Editing a nanobody against a JAB1/MPN/MOV34 domain

A phenylalanine on a helix, with leucines and a proline nearby, is the landmark of this site. The target is a JAB1/MPN/MOV34 metalloenzyme domain-containing protein from unclassified Chloroflexota, and the binder is a 120-residue nanobody. All structures and outcomes here are computed predictions, and none is a laboratory measurement.

Target sequence: MSPDSVQISQTAMRIMERQVREAAPLEACGLVGGPPGRGQLVLPVENAAASPTRFRMAPQGQLDALFSLERRGLELVAIYHSHPAGPVMPSATDLEEAAYPEAAYLIWAPDATGWSCRAFALREGQFQLVPLEVVG

Starting nanobody: QVQLQESGGGLVQAGGSLRLSCAASGSTSSIIFMGWYRQAPGKEREFVAGIFNNGIPIYADSVKGRFTISRDNDTVYLQMNSLKPEDTAVYYCAALPFDPVRGGLLKLYWGQGTQVTVSS

Predicted starting complex, target first:
């Protein structure tokens, strides 16, 4: 059901990193889709919260992205968002508001050299760190 | 394997109200989005209203303020007030669950449709 690991293409990682960097200090968010088990298509979605500490995908943008994946026959591999003030860990609010129990969750946060990303899976009501493999 | 059972359509005079419901069965509890589309004769199917599994609703501009969508688990309701003849259409329930076999693949399901007719 929820993933044991997640693969994301190098191109998708760069696209997300650019978005989260450019949106800082506000949180950025979106979806990642692709063929089974590999995130390749980044679908950024406006953060309707417009906040440095919260995200809420704009509802129409979220729906458009989900339908785009469905029409293309692509999996929803991950949902992502950023924590511009860190940490690269999901918050209690992220857990409370998680709506995609079968997808991986990617959290971006700044570090000493730029931005880093970690992947999590929702299991038994808790986020658990899972391996993130960058491919391609 | 998701099956959508719609009810509540019918004939009503302009200014009246109807309440549509749609129950989904045969799925996991992870139906991300449920909603309503409509198709009038000679027109394309259009979005009416929908609601995510976290309770956030979306409405088409043409129905804002008149229609209210709500959701209880895998059942969605559409309260339609101040109905106009231009609301006459077949209303289709739609549901977007995760495919439990593939884990991440989204598959859109449709109901049979229920006729709403608003007479002037």
């Amino acid at each position: 059901m929820s993933p044991d690991s997640v693969q994301i293409s190098q191109t998708a990682m760069r696209i997300m990193e650019r978005q989260v960097r450019e949106a800082a200090p506000l949180e950025a968010c979106g979806l990642v889709g692709g063929p089974p088990g590999r995130g390749q298509l980044v679908l950024p979605v406006e953060n309707a919260a417009a906040s440095p500490t919260r995200f809420r995908m704009a509802p129409q943008g979220q729906l458009d992205a989900l339908f785009s994946l469905e029409r293309r026959g692509l999996e929803l591999v991950a949902i992502y968002h950023s924590h511009p003030a860190g940490p690269v860990m999901p918050s209690a609010t992220d857990l409370e508001e998680a709506a995609y129990p079968e997808a991986a969750y990617l959290i971006w946060a700044p570090d000493a050299t730029g931005w880093s990303c970690r992947a999590f899976a929702l299991r038994e009501g808790q986020f658990q760190l899972v391996p993130l493999e960058v491919v391609g | 394997q998701v099956q959508l059972q719609e009810s509540g359509g019918g004939l009503v005079q302009a200014g009246g109200s109807l309440r549509l419901s749609c129950a989904a069965s045969g799925s996991t509890s992870s139906i991300i989005f449920m909603g309503w589309y409509r198709q009038a004769p000679g027109k394309e199917r259009e979005f009416v209203a929908g609601i995510f599994n976290n309770g956030i609703p979306i409405y088409a501009d043409s129905v804002k303020g008149r229609f209210t969508i709500s959701r209880d688990n895998d059942t969605v309701y559409l309260q339609m007030n101040s109905l106009k003849p231009e609301d006459t259409a077949v209303y289709y329930c739609a549901a977007l669950p995760f495919d439990p076999v593939r884990g991440g693949l989204l598959k859109l399901y449709w109901g049979q449709g229920t006729q709403v007719t608003v007479s002037s």

Numbering runs sequentially along each chain and follows no antibody scheme. The target helix presents Pro59, Leu63, Leu66, Phe67 and Glu70, which the starting nanobody covers with residues from all its CDRs and with framework Tyr37. CDR3 also reaches the target strand at Glu75 and Leu76, and the site extends onto a target loop running from Ala99 to Glu102. Each round is compared with the working design, meaning the best one so far.

Round 1. The edits are threonine 28 to asparagine in CDR1 and phenylalanine 52 to leucine in CDR2. Thr28 has no consistent partner, while Phe52 lies against target Pro59, Gln62 and Leu63. The result is a large predicted loss, and the starting design stays. The variant cannot be placed reliably on the target. Leucine probably covers less of the helix than the ring does, though a contribution from position 28 cannot be excluded.

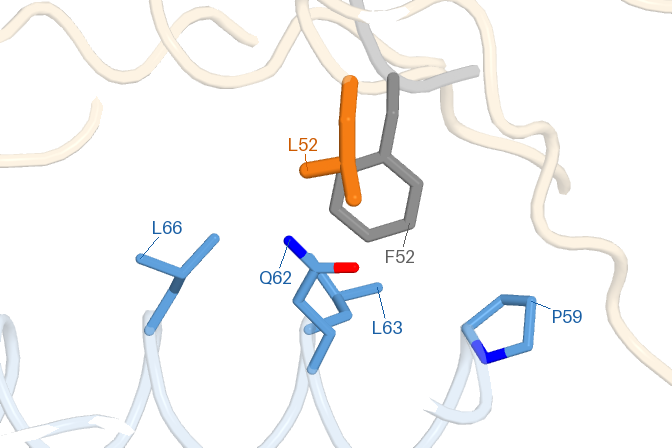
Binder phenylalanine 52 to leucine, with the old side chain in gray, the new one in orange and target Pro59, Gln62, Leu63 and Leu66 in blue. Here and below, any dashes link polar atoms that lie close in one sampled model; a bond that most other predictions lack is treated as absent in the text.

Round 2. The only edit is isoleucine 58 to phenylalanine, at a CDR2 position touching target Pro59 and Leu63. The modelled interface improves, and this becomes the working design. Phe58 keeps the same partners, while binder Ile56 loses its contact with target Pro59. The gain belongs to this edit, plausibly because a broad aromatic face fits proline and leucine better than a branched side chain does.

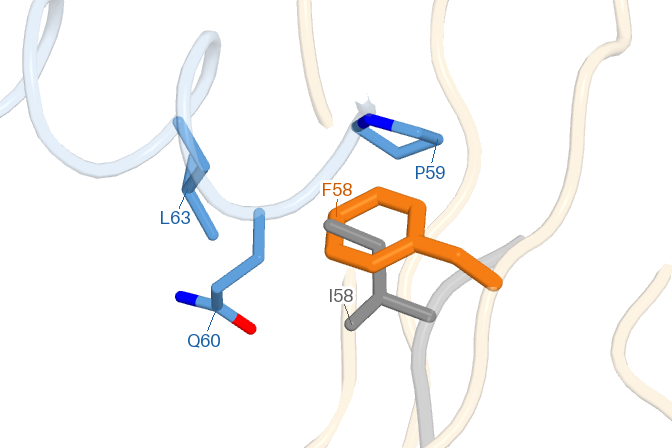
Binder isoleucine 58 to phenylalanine, beside target Pro59, Gln60 and Leu63.

Round 3. Phenylalanine 52 to leucine now comes with leucine 96 to alanine in CDR3. Phe52 meets target Pro59, Gln62 and Leu63, and Leu96 meets Leu66, Phe67 and Glu70 farther along that helix. The pair is predicted to diminish binding sharply and is dropped. No dependable binding arrangement emerges. Both edits shrink hydrophobic side chains, which likely leaves the helix poorly covered.

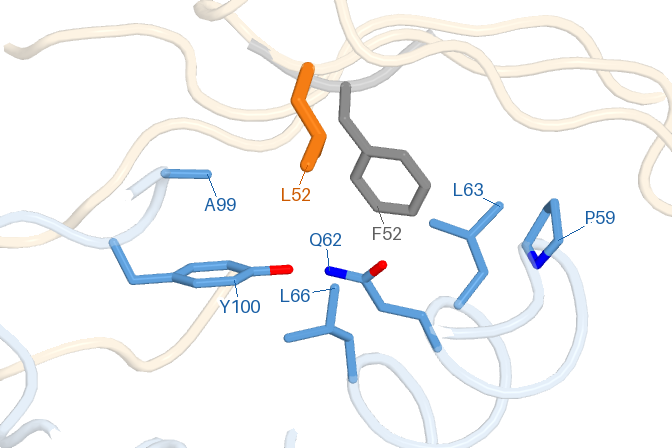
Binder phenylalanine 52 to leucine, among target Pro59, Gln62, Leu63, Leu66, Ala99 and Tyr100.

Round 4. Next are phenylalanine 52 to glutamine and leucine 108 to lysine. Phe52 covers the target helix near Pro59, while Leu108 in CDR3 rests on target Phe67 and Glu70 and hydrogen-bonds to that glutamate through its backbone. This combination is computed to be strongly unfavorable, so the working design stands. The nanobody's position becomes uncertain. Lysine could in principle pair with the glutamate, but putting polar groups on both hydrophobic patches probably costs more.

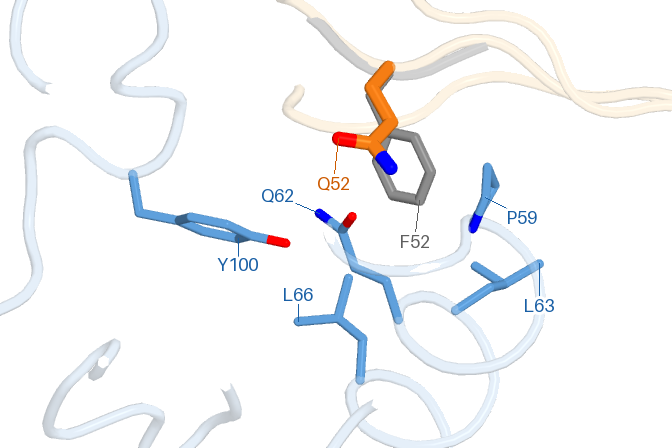
Binder phenylalanine 52 to glutamine, overlaid on the earlier design's pose near target Pro59, Gln62, Leu63, Leu66 and Tyr100.

Round 5. Isoleucine 32 to valine in CDR1 is paired with glycine 103 to proline in CDR3. Ile32 currently touches target Leu66 and Tyr100, and Gly103 makes no lasting contact. A predicted gain follows, and both edits are carried forward. Val32 retains only Tyr100, while Pro103 grazes target Met1 and Glu102. These contacts do not explain the gain. Proline may stiffen CDR3 in a useful shape, but neither edit is tested alone.

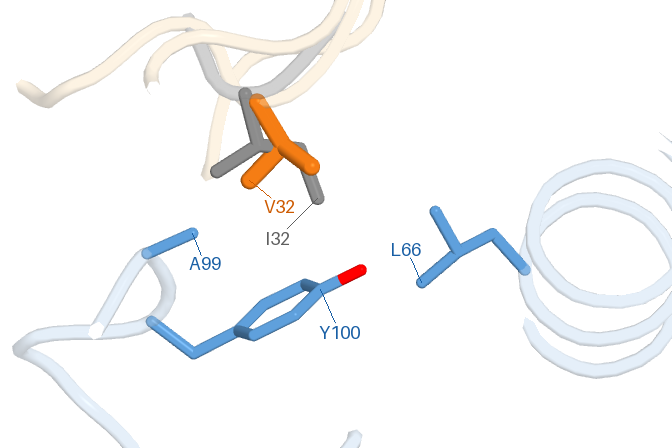
Binder isoleucine 32 to valine, next to target Leu66, Ala99 and Tyr100.

Round 6. This round combines phenylalanine 33 to methionine with arginine 102 to phenylalanine. Phe33 in CDR1 sits on target Leu63, and Arg102 in CDR3 forms a salt bridge with target Glu75. The modelled interface deteriorates badly, and neither edit is kept. There is no trustworthy complex to inspect. The cause could be the lost charge pair, the exchange of a rigid ring for a flexible chain, or both.

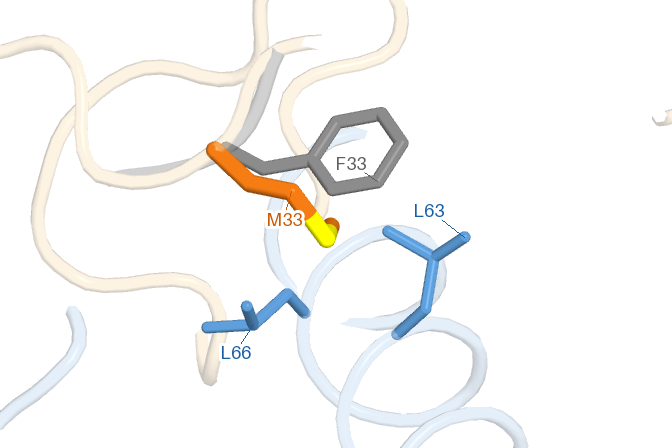
Binder phenylalanine 33 to methionine, superimposed on the earlier design's pose beside target Leu63 and Leu66.

Round 7. The edits are asparagine 54 to aspartate and proline 103 to glycine. Asn54 in CDR2 contacts target Ala99, and Pro103 brushes target Met1 and Glu102. Together they are predicted to diminish binding, leaving the working design unchanged. Neither new residue holds a contact. Aspartate may be unwelcome near target Glu97, and glycine may loosen CDR3 again, but the effects cannot be separated.

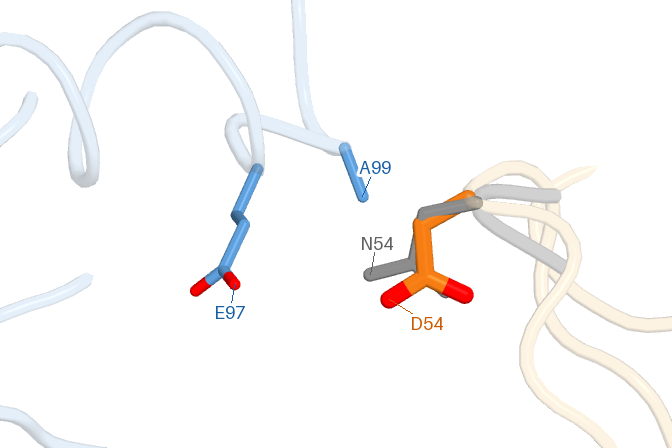
Binder asparagine 54 to aspartate, near target Glu97 and Ala99.

Round 8. CDR2 receives asparagine 53 to aspartate and phenylalanine 58 to glutamate. Asn53 touches target Ala99 and hydrogen-bonds to its backbone, while Phe58 covers target Pro59 and Leu63. The predicted loss is large, and the pair is discarded. The variant finds no convincing placement. A carboxylate is costly to bury against hydrophobic residues, and extra negative charge probably suits this glutamate-rich site poorly.

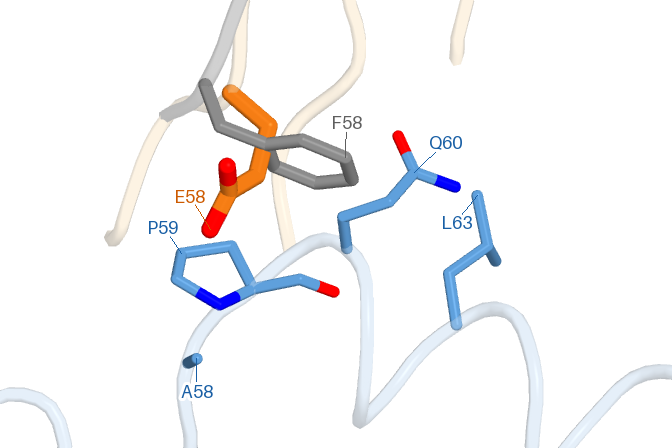
Binder phenylalanine 58 to glutamate, overlaid on the earlier design's pose with target Ala58, Pro59, Gln60 and Leu63.

Round 9. Valine 32 to lysine accompanies leucine 108 to histidine. Val32 leans on target Tyr100, and Leu108 on target Phe67 and Glu70. The change is computed to be highly unfavorable and is not retained. The prediction is too uncertain to assign new contacts. Both edits put polar groups where aliphatic side chains meet aromatic rings, so either could be responsible.

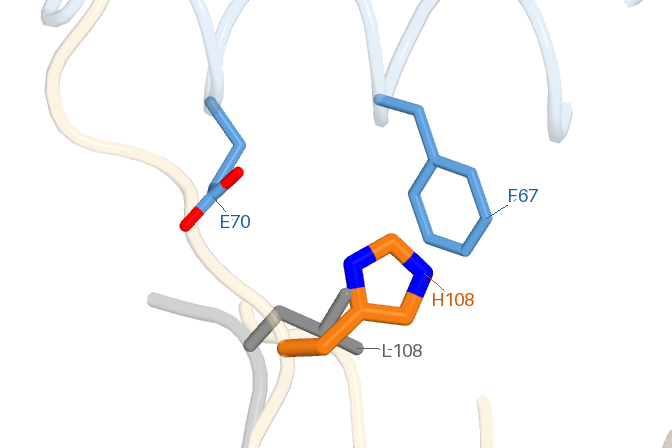
Binder leucine 108 to histidine, placed on the earlier design's pose beside target Phe67 and Glu70.

Round 10. The same positions change through valine 32 to phenylalanine and leucine 108 to asparagine, replacing the partners of target Tyr100 and of target Phe67 and Glu70. These edits are predicted to diminish binding severely, and the working design stays. No reliable docking results. Phenylalanine may crowd a space that accommodates valine or isoleucine, and asparagine offers the target's Phe67 little hydrophobic surface.

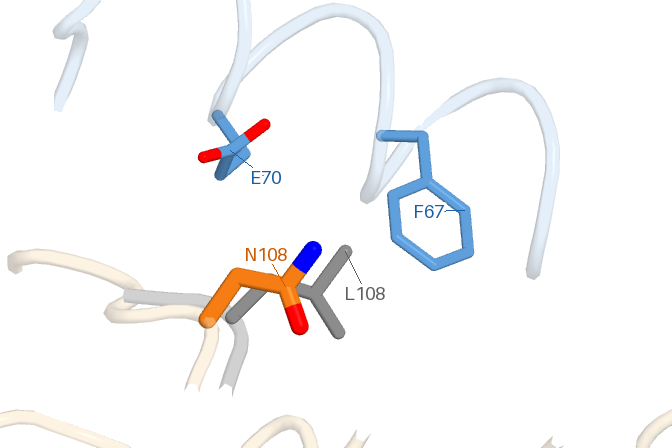
Binder leucine 108 to asparagine, with target Phe67 and Glu70.

Round 11. Phenylalanine 33 to methionine is joined by arginine 102 to aspartate. The old residues supply the contact with target Leu63 and the salt bridge to target Glu75, respectively. A large predicted loss rules the pair out. The binding geometry is unresolved, though aspartate would be expected to repel that glutamate. Methionine 33 is shared with round 6 and could explain both results, but so could the removal of binder Arg102.

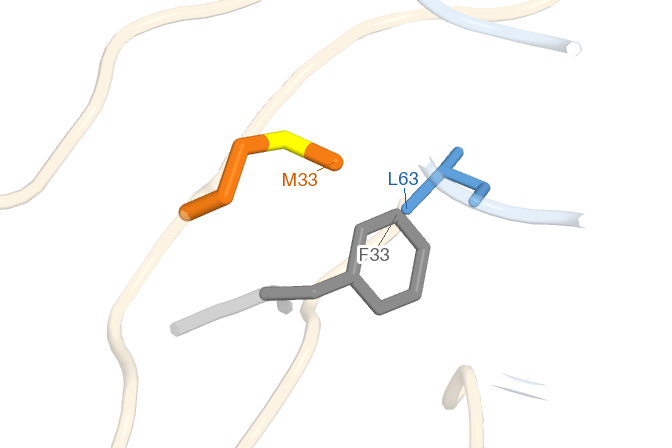
Binder phenylalanine 33 to methionine, next to target Leu63.

Round 12. Here the edits are asparagine 53 to arginine and leucine 105 to arginine. Asn53 hydrogen-bonds to the backbone of target Ala99, and Leu105 in CDR3 currently lies against target Leu74 and Glu75. The pair is predicted to boost binding and enters the working design. Arg53 now contacts target Pro101, Arg105 lies along target Gly73 and Glu75, and binder Asn54 gains a hydrogen bond to the backbone of target Glu97. Positive charge may complement the acidic surroundings, although neither new arginine shows a salt bridge and neither can be credited alone.

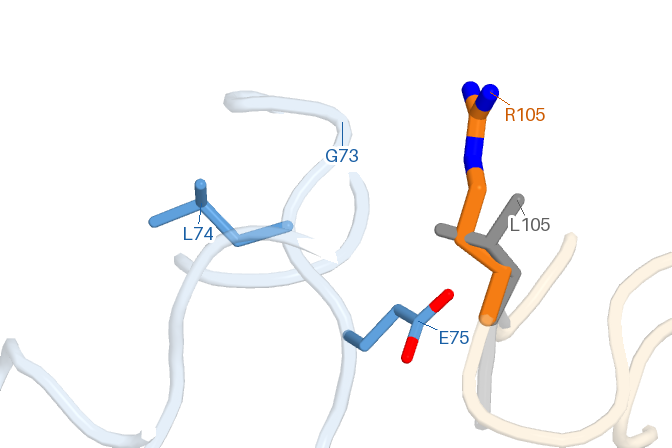
Binder leucine 105 to arginine, alongside target Gly73, Leu74 and Glu75.

Round 13. Serine 29 to isoleucine in CDR1 comes with leucine 106 to arginine in CDR3. Ser29 only skims target Glu102, whereas Leu106 rests against target Leu66. The modelled interface deteriorates greatly, and both edits are dropped. The nanobody has no well-defined placement. The likelier cause is arginine entering a hydrophobic spot where its charge is hard to satisfy, though the edit at 29 may contribute.

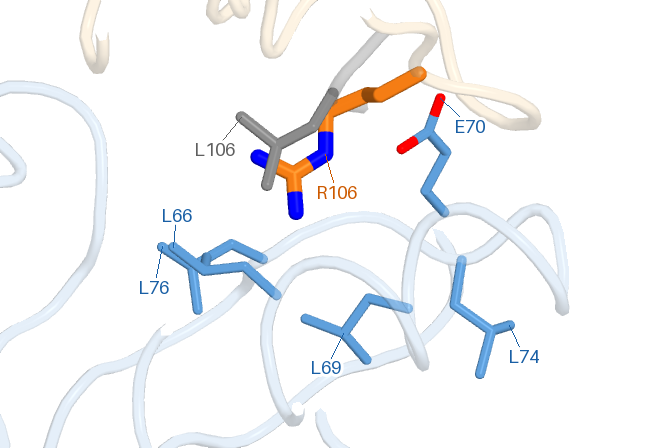
Binder leucine 106 to arginine, among target Leu66, Leu69, Glu70, Leu74 and Leu76.

Round 14. The edits are asparagine 54 to alanine and leucine 108 to phenylalanine. Asn54 touches target Glu97 and Ala99, bonding to the former's backbone, and Leu108 meets target Phe67 and Glu70. The variant is computed to be unfavorable and is set aside. Ala54 makes no persistent contact. Phe108 keeps the leucine's interactions and adds target Leu63 and Leu66, and binder Phe58 and Phe98 also gain partners. However, binder Leu96 loses target Phe67 and Glu70, and binder Ser30 loses target Pro101. The missing hydrogen bond, or displacement of Leu96 by the ring, may outweigh the added contacts.

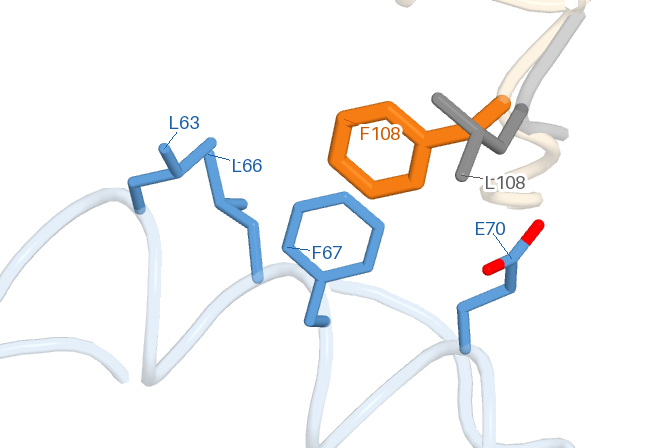
Binder leucine 108 to phenylalanine, with target Leu63, Leu66, Phe67 and Glu70.

Round 15. Serine 30 to threonine is combined with phenylalanine 52 to histidine. Ser30 in CDR1 touches target Pro101, and Phe52 covers target Pro59, Gln62 and Leu63. The outcome is a large predicted loss, so the working design remains. Thr30 merely grazes target Glu102, His52 keeps only Gln62, and binder Asn54 loses target Ala99. Histidine's smaller, more polar ring seems unable to replace phenylalanine's hydrophobic contacts, though threonine may share the blame.

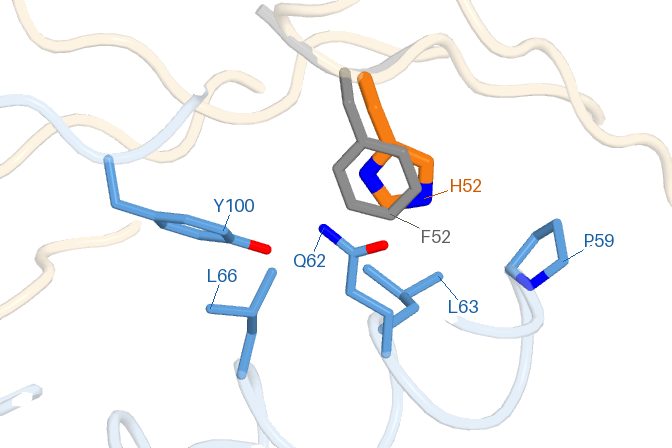
Binder phenylalanine 52 to histidine, near target Pro59, Gln62, Leu63, Leu66 and Tyr100.

The best design overall comes from round 12 and carries Val32, Arg53, Phe58, Pro103 and Arg105. It shows a large predicted gain over the start, and its interface is modelled with confidence.

Final nanobody: QVQLQESGGGLVQAGGSLRLSCAASGSTSSIVFMGWYRQAPGKEREFVAGIFRNGIPFYADSVKGRFTISRDNDTVYLQMNSLKPEDTAVYYCAALPFDPVRPGRLKLYWGQGTQVTVSS

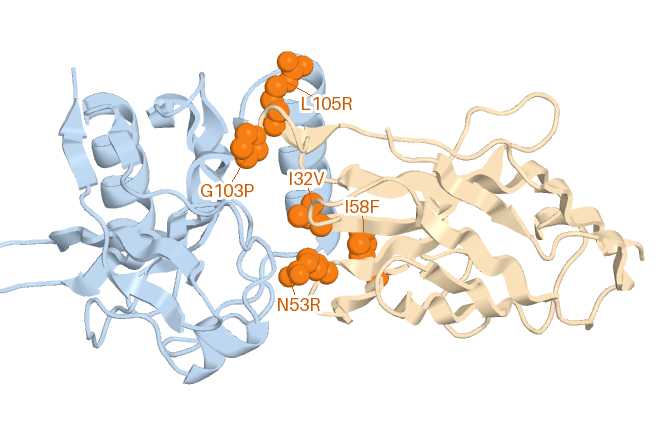
The whole final complex, with the target in pale blue, the binder in pale orange and side chains that differ from the start as orange spheres.

The predictions favor a binder that covers the target helix with hydrophobic side chains. That means phenylalanines at binder positions 52 and 58 over target Pro59 and Leu63, supported by binder Phe33 and Tyr37, and leucines at 96, 106 and 108 around target Leu66 and Phe67. Only Phe58 is tested in isolation, but every variant replacing Phe52 or Leu108 brings a predicted loss.

Around that core, the predictions favor a small aliphatic residue at binder position 32, asparagine at 54 to bond with the target's Glu97 backbone, and arginines at 53 and 105. The preferred CDR3 also keeps Arg102 and Pro103, with Gly104 bonding backbone to backbone with target Leu76. The predictions argue against added acidic residues, against smaller, polar or charged replacements over the helix, and against assuming that a bulkier side chain with more contacts makes a better interface.